An aspartate in a loop of the target, a transcriptional regulator from Stenotrophomonas, places a negative charge amid a site rich in glutamine, threonine and arginine. Facing it is a helical minibinder of 69 residues. Every structure and binding effect described here is predicted by computation, not measured.

Target sequence: MPSQLAQPSTRQRFGNRLQVARKAMGLTQQQLGTRIGLEIDVAATRINRYERGVHDPDSETAQRLAKELGLPLAYLYSDNDILAEAILTFAKLPLESQEEALSLLKSLVNRQPGDKSPE

Starting binder: MKKYSLSELYDILQEAFDNDPELFYEVKREVLERLAEASESDERSREKYRNFLDYADDLEEEYERRRRQ

Co-folded model of the target and the binder:
Amino acid sequence: MPSQLAQPSTRQRFGNRLQVARKAMGLTQQQLGTRIGLEIDVAATRINRYERGVHDPDSETAQRLAKELGLPLAYLYSDNDILAEAILTFAKLPLESQEEALSLLKSLVNRQPGDKSPE
Amino acid sequence: MKKYSLSELYDILQEAFDNDPELFYEVKREVLERLAEASESDERSREKYRNFLDYADDLEEEYERRRRQ
């Protein structure tokens, strides 16, 4: 199979992150689904299909999933794993540390090499 | 098996899937029996049992796909 451009889709990234977080909490798919308010007979199936990237949850369901798992919603939808990790790490910081981290990130975006003079 | 609620059977099914194939099929068989015994007029219960079996099928497909990788 040609996979030279095989990047996980948005659905696949969401599903993978959902599964990792669910397993980290020791929850079955049934348990997670019922905790976010899904009916007993559809809960496990829907969570499984979200994790497999077969279905997208609607925005309210995605918010409930993120809240139940203690995750920023943006983490689940991040375009790449470095960004996802950055979001998750940033969200764990107290406000003062978030402000400091943001300042450092801004300085990196704007950074020019240290010396302005060739000599 | 008959003492377990459907929600409990979902948990047992998923846990058995990775660890105990015989238990997985025992649970699946129990739900097939509930479906066969359900009154034809009780479509809601029959739908719930069919939804369970769809989930079991999804898990079996995931196992087969992982084995081919």
């Amino acid at each position: 199979m040609p996979s030279q451009l095989a990047q996980p889709s948005t659905r696949q990234r969401f599903g993978n992150r959902l599964q990792v977080a669910r397993k980290a909490m020791g929850l079955t798919q049934q348990q997670l689904g019922t905790r976010i308010g899904l009916e007993i007979d559809v809960a496990a199936t829907r969570i499984n299909r979200y994790e497999r990237g077969v279905h997208d949850p609607d925005s309210e369901t995605a918010q409930r999933l993120a809240k139940e798992l203690g995750l920023p919603l943006a983490y689940l939808y991040s375009d790449n794993d470095i960004l996802a990790e950055a979001i998750l790490t940033f969200a764990k910081l107290p406000l003062e540390s978030q402000e400091e981290a943001l300042s450092l990130l801004k300085s990196l975006v704007n950074r020019q090499p240290g010396d302005k003079s060739p000599e | 098996m008959k003492k377990y609620s459907l929600s409990e059977l979902y948990d047992i099914l998923q846990e058995a899937f990775d660890n105990d194939p015989e238990l997985f099929y025992e649970v699946k068989r129990e739900v097939l029996e509930r479906l066969a015994e359900a009154s034809e007029s009780d479509e809601r219960s029959r739908e719930k049992y069919r939804n369970f079996l769809d989930y079991a099928d999804d898990l079996e497909e995931e196992y087969e796909r992982r084995r081919r990788q």

That aspartate is Asp41, and both the first and third helices of the binder reach it. The first helix also covers target residues Thr28 to Gln31, while the third runs past the target's Ala44, Thr45, Asn48, Arg49 and Arg52. Each round makes replacements in the binder's parent sequence, meaning the best design so far.

## Round 1

Does Arg44Trp + Lys48Leu + Glu62Asp tend to improve or spoil predicted binding? It spoils it badly. Trp44 gives up the salt bridge to target Asp41, although Leu48 still rests there. Asp62, a carbon shorter than glutamate, loses the hydrogen bond to target Asn48 and the salt bridge to Arg52. The binder's Ser7 and Tyr10 also lose hydrogen bonds, and no single replacement can be blamed.

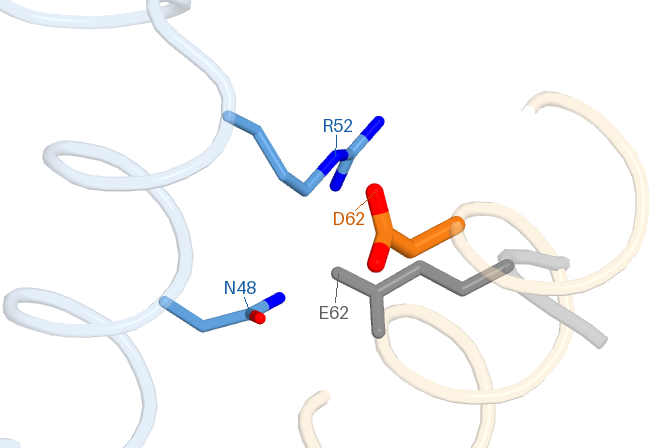
Glu62Asp is shown near target Asn48 and Arg52, with the old side chain gray, the new one orange and target residues blue. Here and below, any dashes link polar atoms that lie close in one sampled model; the discussion ignores those that don't recur across predictions.

## Round 2

Is the Tyr55Trp variant a poorer binder than the parent sequence? Yes, it is predicted to be far poorer. Tryptophan keeps the hydrogen bond to target Gln29 and the contact with Ala44, but lets go of Thr45 and Asn48. The binder's Tyr10 also loses its hold on target Asp41, suggesting that the larger ring shifts the fit.

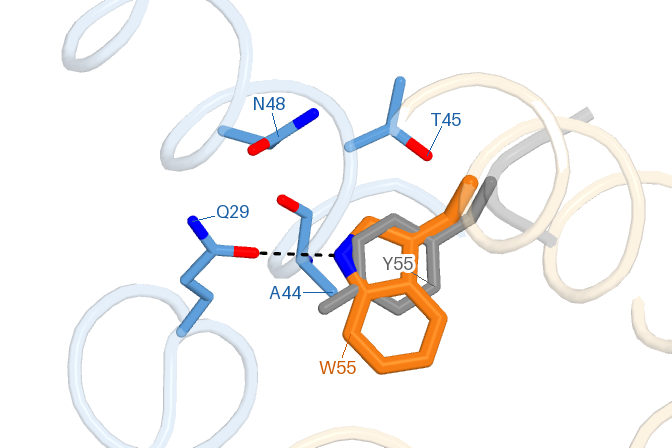
Tyr55Trp is shown with target Gln29, Ala44, Thr45 and Asn48.

## Round 3

If the parent sequence acquires Asp58Ile, which way does predicted binding move? Probably nowhere, and the replacement is not kept. A salt bridge to target Arg49 gives way to glancing contacts with Thr45, Asn48 and Arg52, while binder residues Ser7, Tyr55 and Glu62 each shed a contact. The bridge appears dispensable.

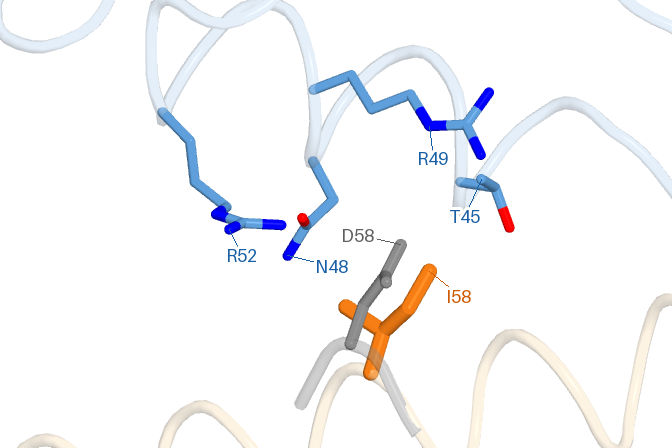
Asp58Ile is shown with target Thr45, Asn48, Arg49 and Arg52.

## Round 4

What would you anticipate from Asp18Glu? A steep decline in predicted binding. Asp18, in the binder's first helix, has no lasting contact with the target, yet the variant cannot be placed reliably. The contacts do not explain this.

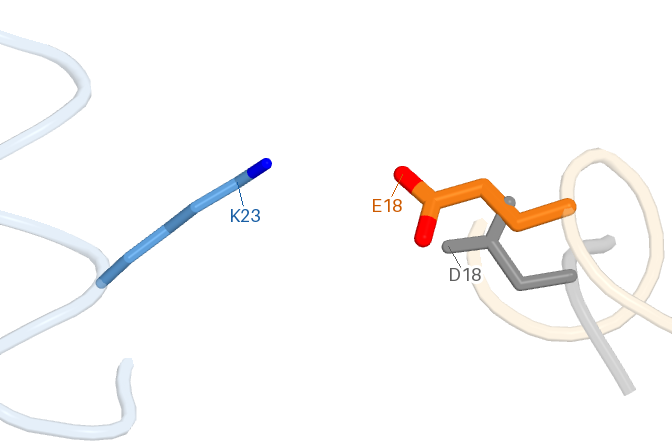
Asp18Glu is shown with target Lys23.

## Round 5

Does Tyr10Lys + Arg44Asp + Glu62Lys help or harm binding? It is predicted to do great harm, leaving no dependable model of the complex. In the parent, Tyr10 lies against target Gln30, Asp41 and Ala44, while Arg44 and Glu62 pair with target Asp41 and Arg52. Reversing both charges could turn attraction into repulsion, though losing the ring may matter too.

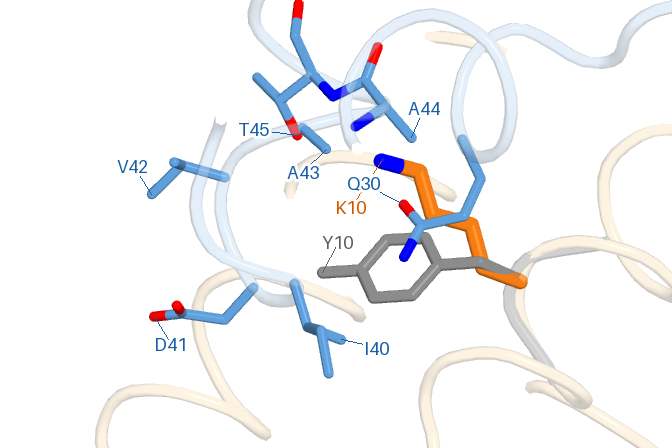
Tyr10Lys, laid onto the parent's pose, is shown with target Gln30 and Ile40 through Thr45.

## Round 6

Does Tyr10Phe + Lys48Glu + Asp58Ala make a poorer binder? Yes, a much poorer one by computation, with its position on the target uncertain. Phenylalanine lacks the hydroxyl that probably bonds Tyr10 to the backbone of target Asp41, and Glu48 would bring a negative charge beside that aspartate. Ala58 cannot bridge to target Arg49, although round 3 suggests this is the lesser problem.

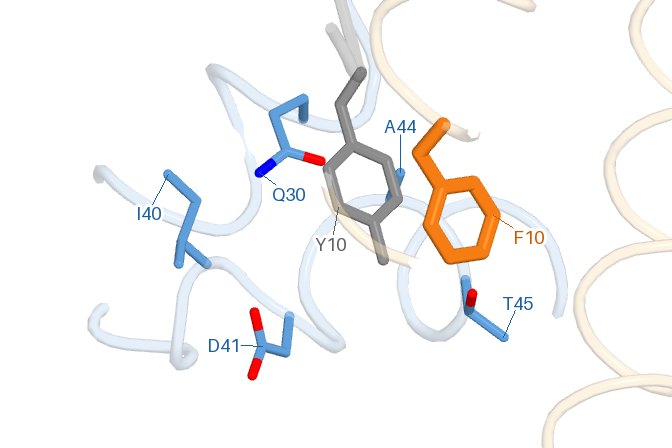
Tyr10Phe is shown with target Gln30, Ile40, Asp41, Ala44 and Thr45.

## Round 7

Should the parent take on Lys48His, where would binding go? Downward, the prediction says. Histidine still leans on target Asp41, but binder Tyr10 loses its contacts there and Ser7 its hydrogen bond to target Gln30. A shorter, mostly neutral ring may support the surrounding contacts less well than lysine does.

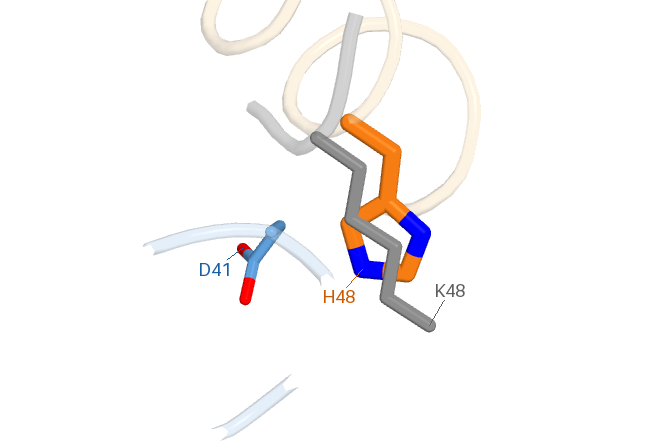
Lys48His is shown with target Asp41.

## Round 8

What should we expect of Glu15Ile + Glu60Leu + Glu62Gln? An improvement in predicted binding, and this variant becomes the parent sequence. Gln62 forgoes the salt bridge to target Arg52 but still lies against it and hydrogen bonds to Asn48. Ile15 loses glutamate's contact with target Thr28, position 60 has no steady contact before or after, and binder Gln14 gains a hydrogen bond to target Gln29. That bond or the reduced negative charge may help, but the replacements' shares cannot be separated.

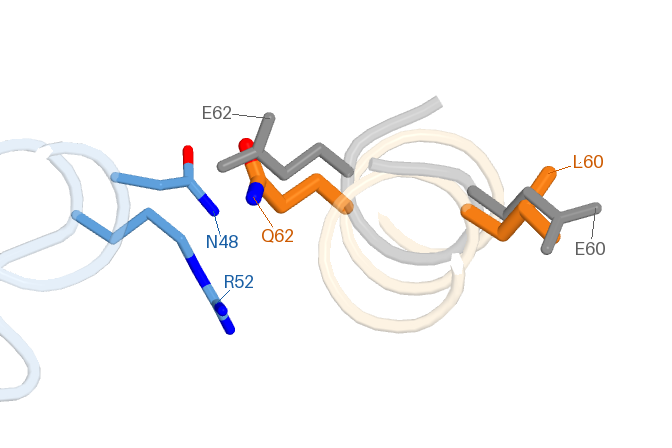
Glu62Gln and Glu60Leu are shown with target Asn48 and Arg52.

## Round 9

Does Phe17Ser tend to improve or spoil binding? It improves predicted binding and is carried forward. Neither the bulky ring nor the small polar serine makes lasting contact with the target, so direct contacts offer no explanation. An effect on how the binder's first helix sits is one possibility.

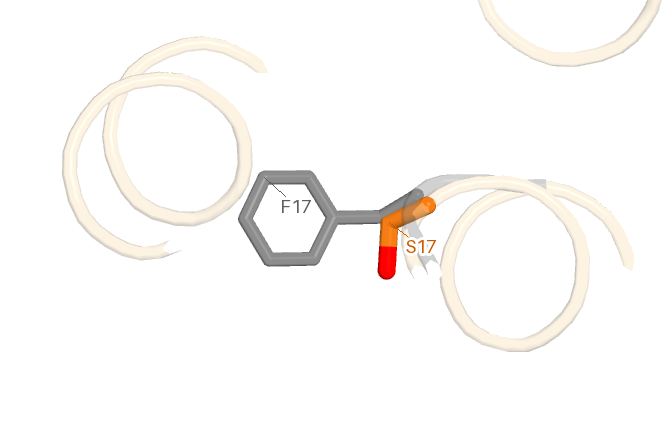
Phe17Ser is shown with no target residue near enough to draw.

## Round 10

Is Gln14Arg + Tyr55Phe + Leu59Met a weaker binder than its parent? Yes, it is computed to be far weaker, with no trustworthy placement. Gln14 and Tyr55 both hydrogen bond to target Gln29 in the parent, and Leu59 just brushes it. Exchanging the amide and removing the hydroxyl plausibly dismantles this polar cluster.

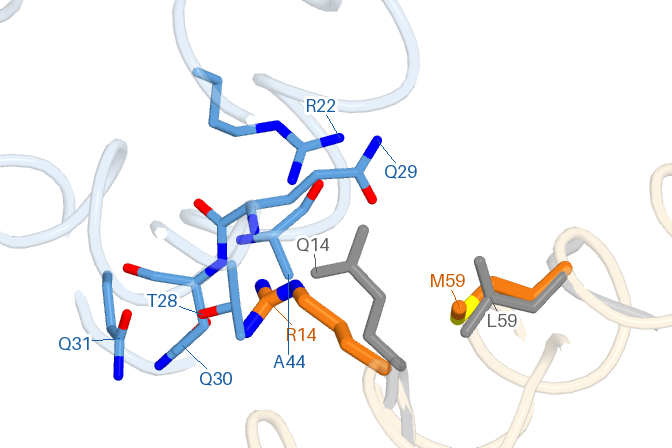
Gln14Arg and Leu59Met, laid onto the parent's pose, are shown with target Arg22, Thr28 through Gln31, and Ala44.

## Round 11

Suppose the parent acquires Tyr10Leu + Leu59Ile + Gln62Arg: which way does binding move? Sharply downward in the prediction, which settles on no clear arrangement. Leucine cannot reproduce tyrosine's side-chain hydrogen bonding near target Asp41. Arg62 would put a positive charge where glutamine meets target Asn48 and Arg52. Either could contribute, as could the branched Ile59 near target Gln29.

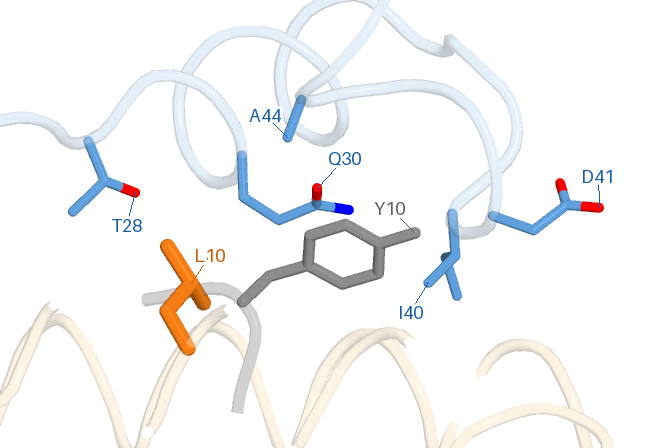
Tyr10Leu is shown with target Thr28, Gln30, Ile40, Asp41 and Ala44.

## Round 12

If you try Tyr10Phe + Asn51Asp + Leu59Glu, what outcome is likely? A large drop in modelled binding, with the complex left uncertain. The parent's Tyr10 and Asn51 both hydrogen bond to target Asp41. The new side chains cannot donate such bonds, and Asp51 may repel the aspartate. Glu59 adds another charge where leucine grazes target Gln29.

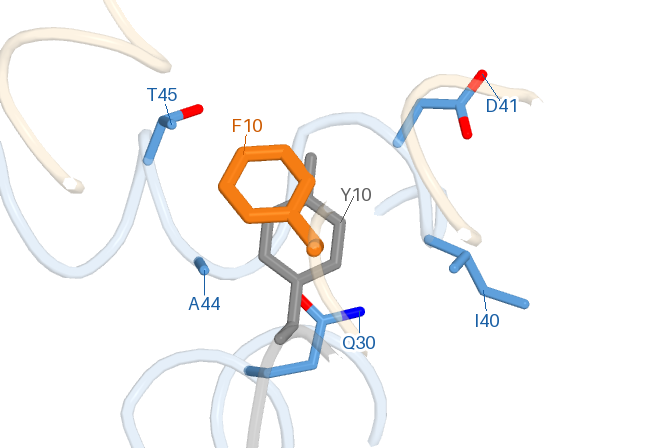
Tyr10Phe is shown beside target Gln30, Ile40, Asp41, Ala44 and Thr45.

## Round 13

Does Asp18Glu help or harm the current parent sequence? It seems to do neither to predicted binding, and is not kept. The longer glutamate just reaches target Lys23, whereas aspartate has no steady contact. The contrast with round 4 suggests that a replacement's effect can depend on the surrounding sequence.

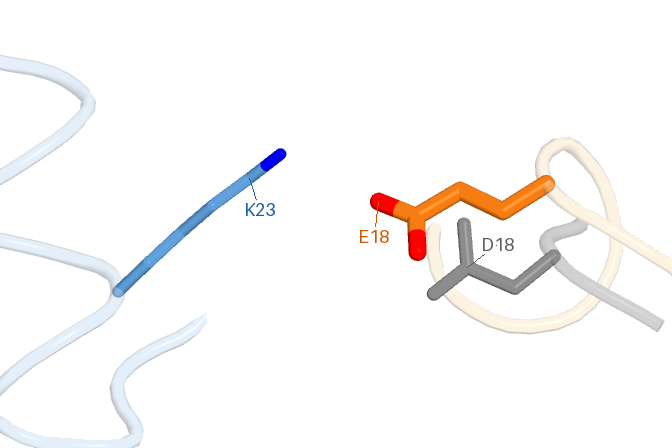
Asp18Glu is shown beside target Lys23.

## Round 14

Is the Lys48Tyr variant a poorer binder? No, it is predicted to be about equivalent, and lysine stays. Tyrosine keeps the contact with target Asp41 and extends to Ile40. A positive charge therefore seems unnecessary here, and the added packing, which histidine lacks, may make up for its loss.

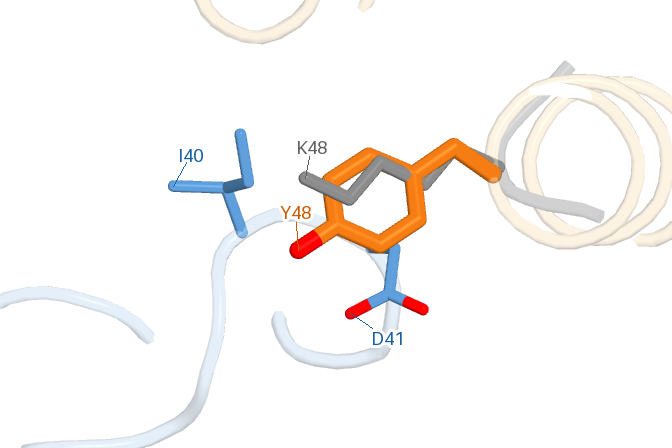
Lys48Tyr is shown with target Ile40 and Asp41.

## Round 15

Where would binding head with Asp11Leu + Ile15Leu + Lys48Asp? Far downward, by prediction, and the binder finds no convincing position. Leu11 cannot make aspartate's hydrogen bonds to target Thr28 and Gln31, and Asp48 would face the like charge of target Asp41. Leu15 looks milder, though in this parent Ile15 does rest against target Thr28.

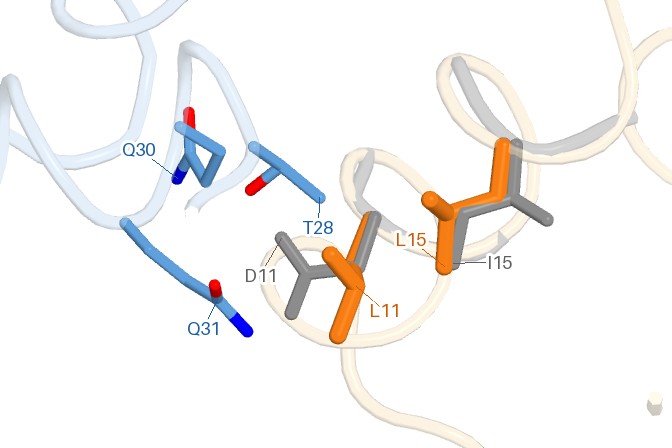
Asp11Leu and Ile15Leu, laid onto the parent's pose, are shown with target Thr28, Gln30 and Gln31.

## Round 16

What would you anticipate from Asp58Ile in the current parent? Essentially no change in predicted binding, so aspartate remains. Asp58 now only skims target Asn48 and Arg52, and isoleucine skims those and Thr45. As in round 3, the position appears to accept either side chain.

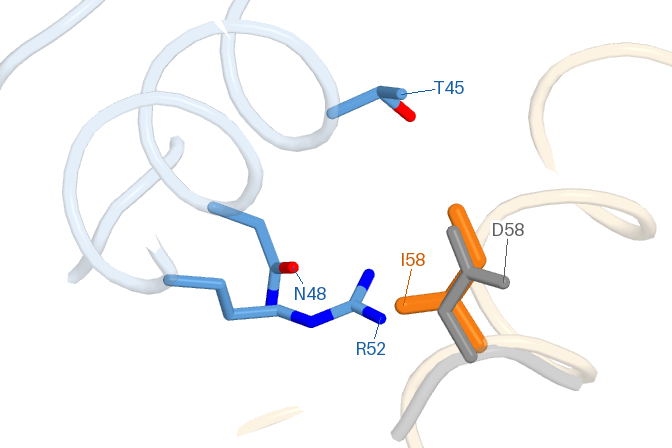
Asp58Ile is shown with target Thr45, Asn48 and Arg52.

## Round 17

Does Asp11Met + Lys48Arg + Asn51Ser tend to improve or spoil binding? It severely spoils predicted binding, and no reliable complex emerges. Methionine cannot replace the hydrogen bonds to target Thr28 and Gln31, and serine may be too short to reach Asp41. Arg48 keeps lysine's charge, but its own effect is not isolated.

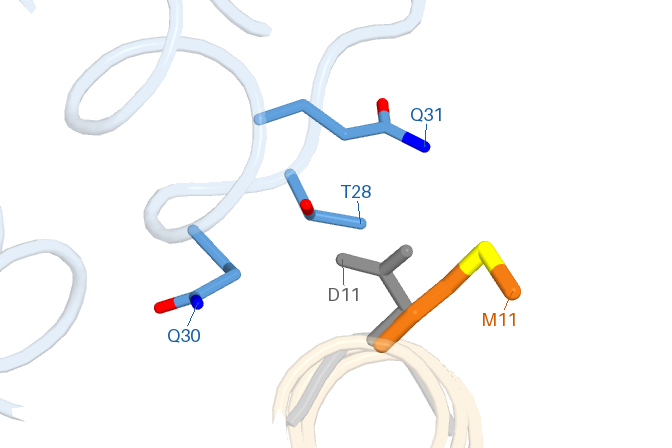
Asp11Met, laid onto the parent's pose, is shown with target Thr28, Gln30 and Gln31.

## What the target wants

The best design carries Glu15Ile + Phe17Ser + Glu60Leu + Glu62Gln, from rounds 8 and 9, and is predicted to bind far better than the starting binder, with a confidently modelled interface.

Final binder: MKKYSLSELYDILQIASDNDPELFYEVKREVLERLAEASESDERSREKYRNFLDYADDLLEQYERRRRQ

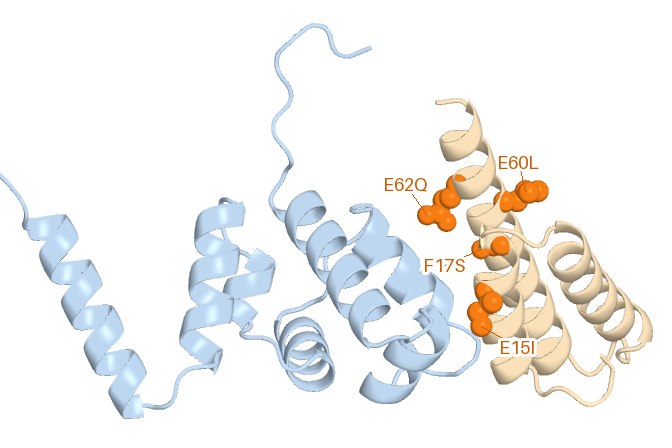
The whole final complex is shown with the target pale blue, the binder pale orange and side chains that differ from the start as orange spheres.

The predictions favor well-fitted hydrogen-bonding side chains. On the binder's first helix, these are Tyr10 for the backbone of target Asp41, Asp11 for Thr28 and Gln31, and Gln14 for Gln29, with Ser7 meeting Gln30. On the third, they are Asn51 for target Asp41, Tyr55 for Gln29 and the surface around Ala44, and Gln62 for Asn48 and Arg52. Much of this rests on grouped replacements, though the preference for tyrosine over tryptophan at 55 is tested alone.

At binder position 48, the predictions accept lysine or tyrosine and disfavor histidine, while 58 takes aspartate or isoleucine and 17 prefers serine to phenylalanine. Salt bridges appear optional, since the final interface has none. The predictions favor avoiding acidic side chains beside target Asp41, a positive charge at binder position 62, and nonpolar replacements for the hydrogen-bonding residues.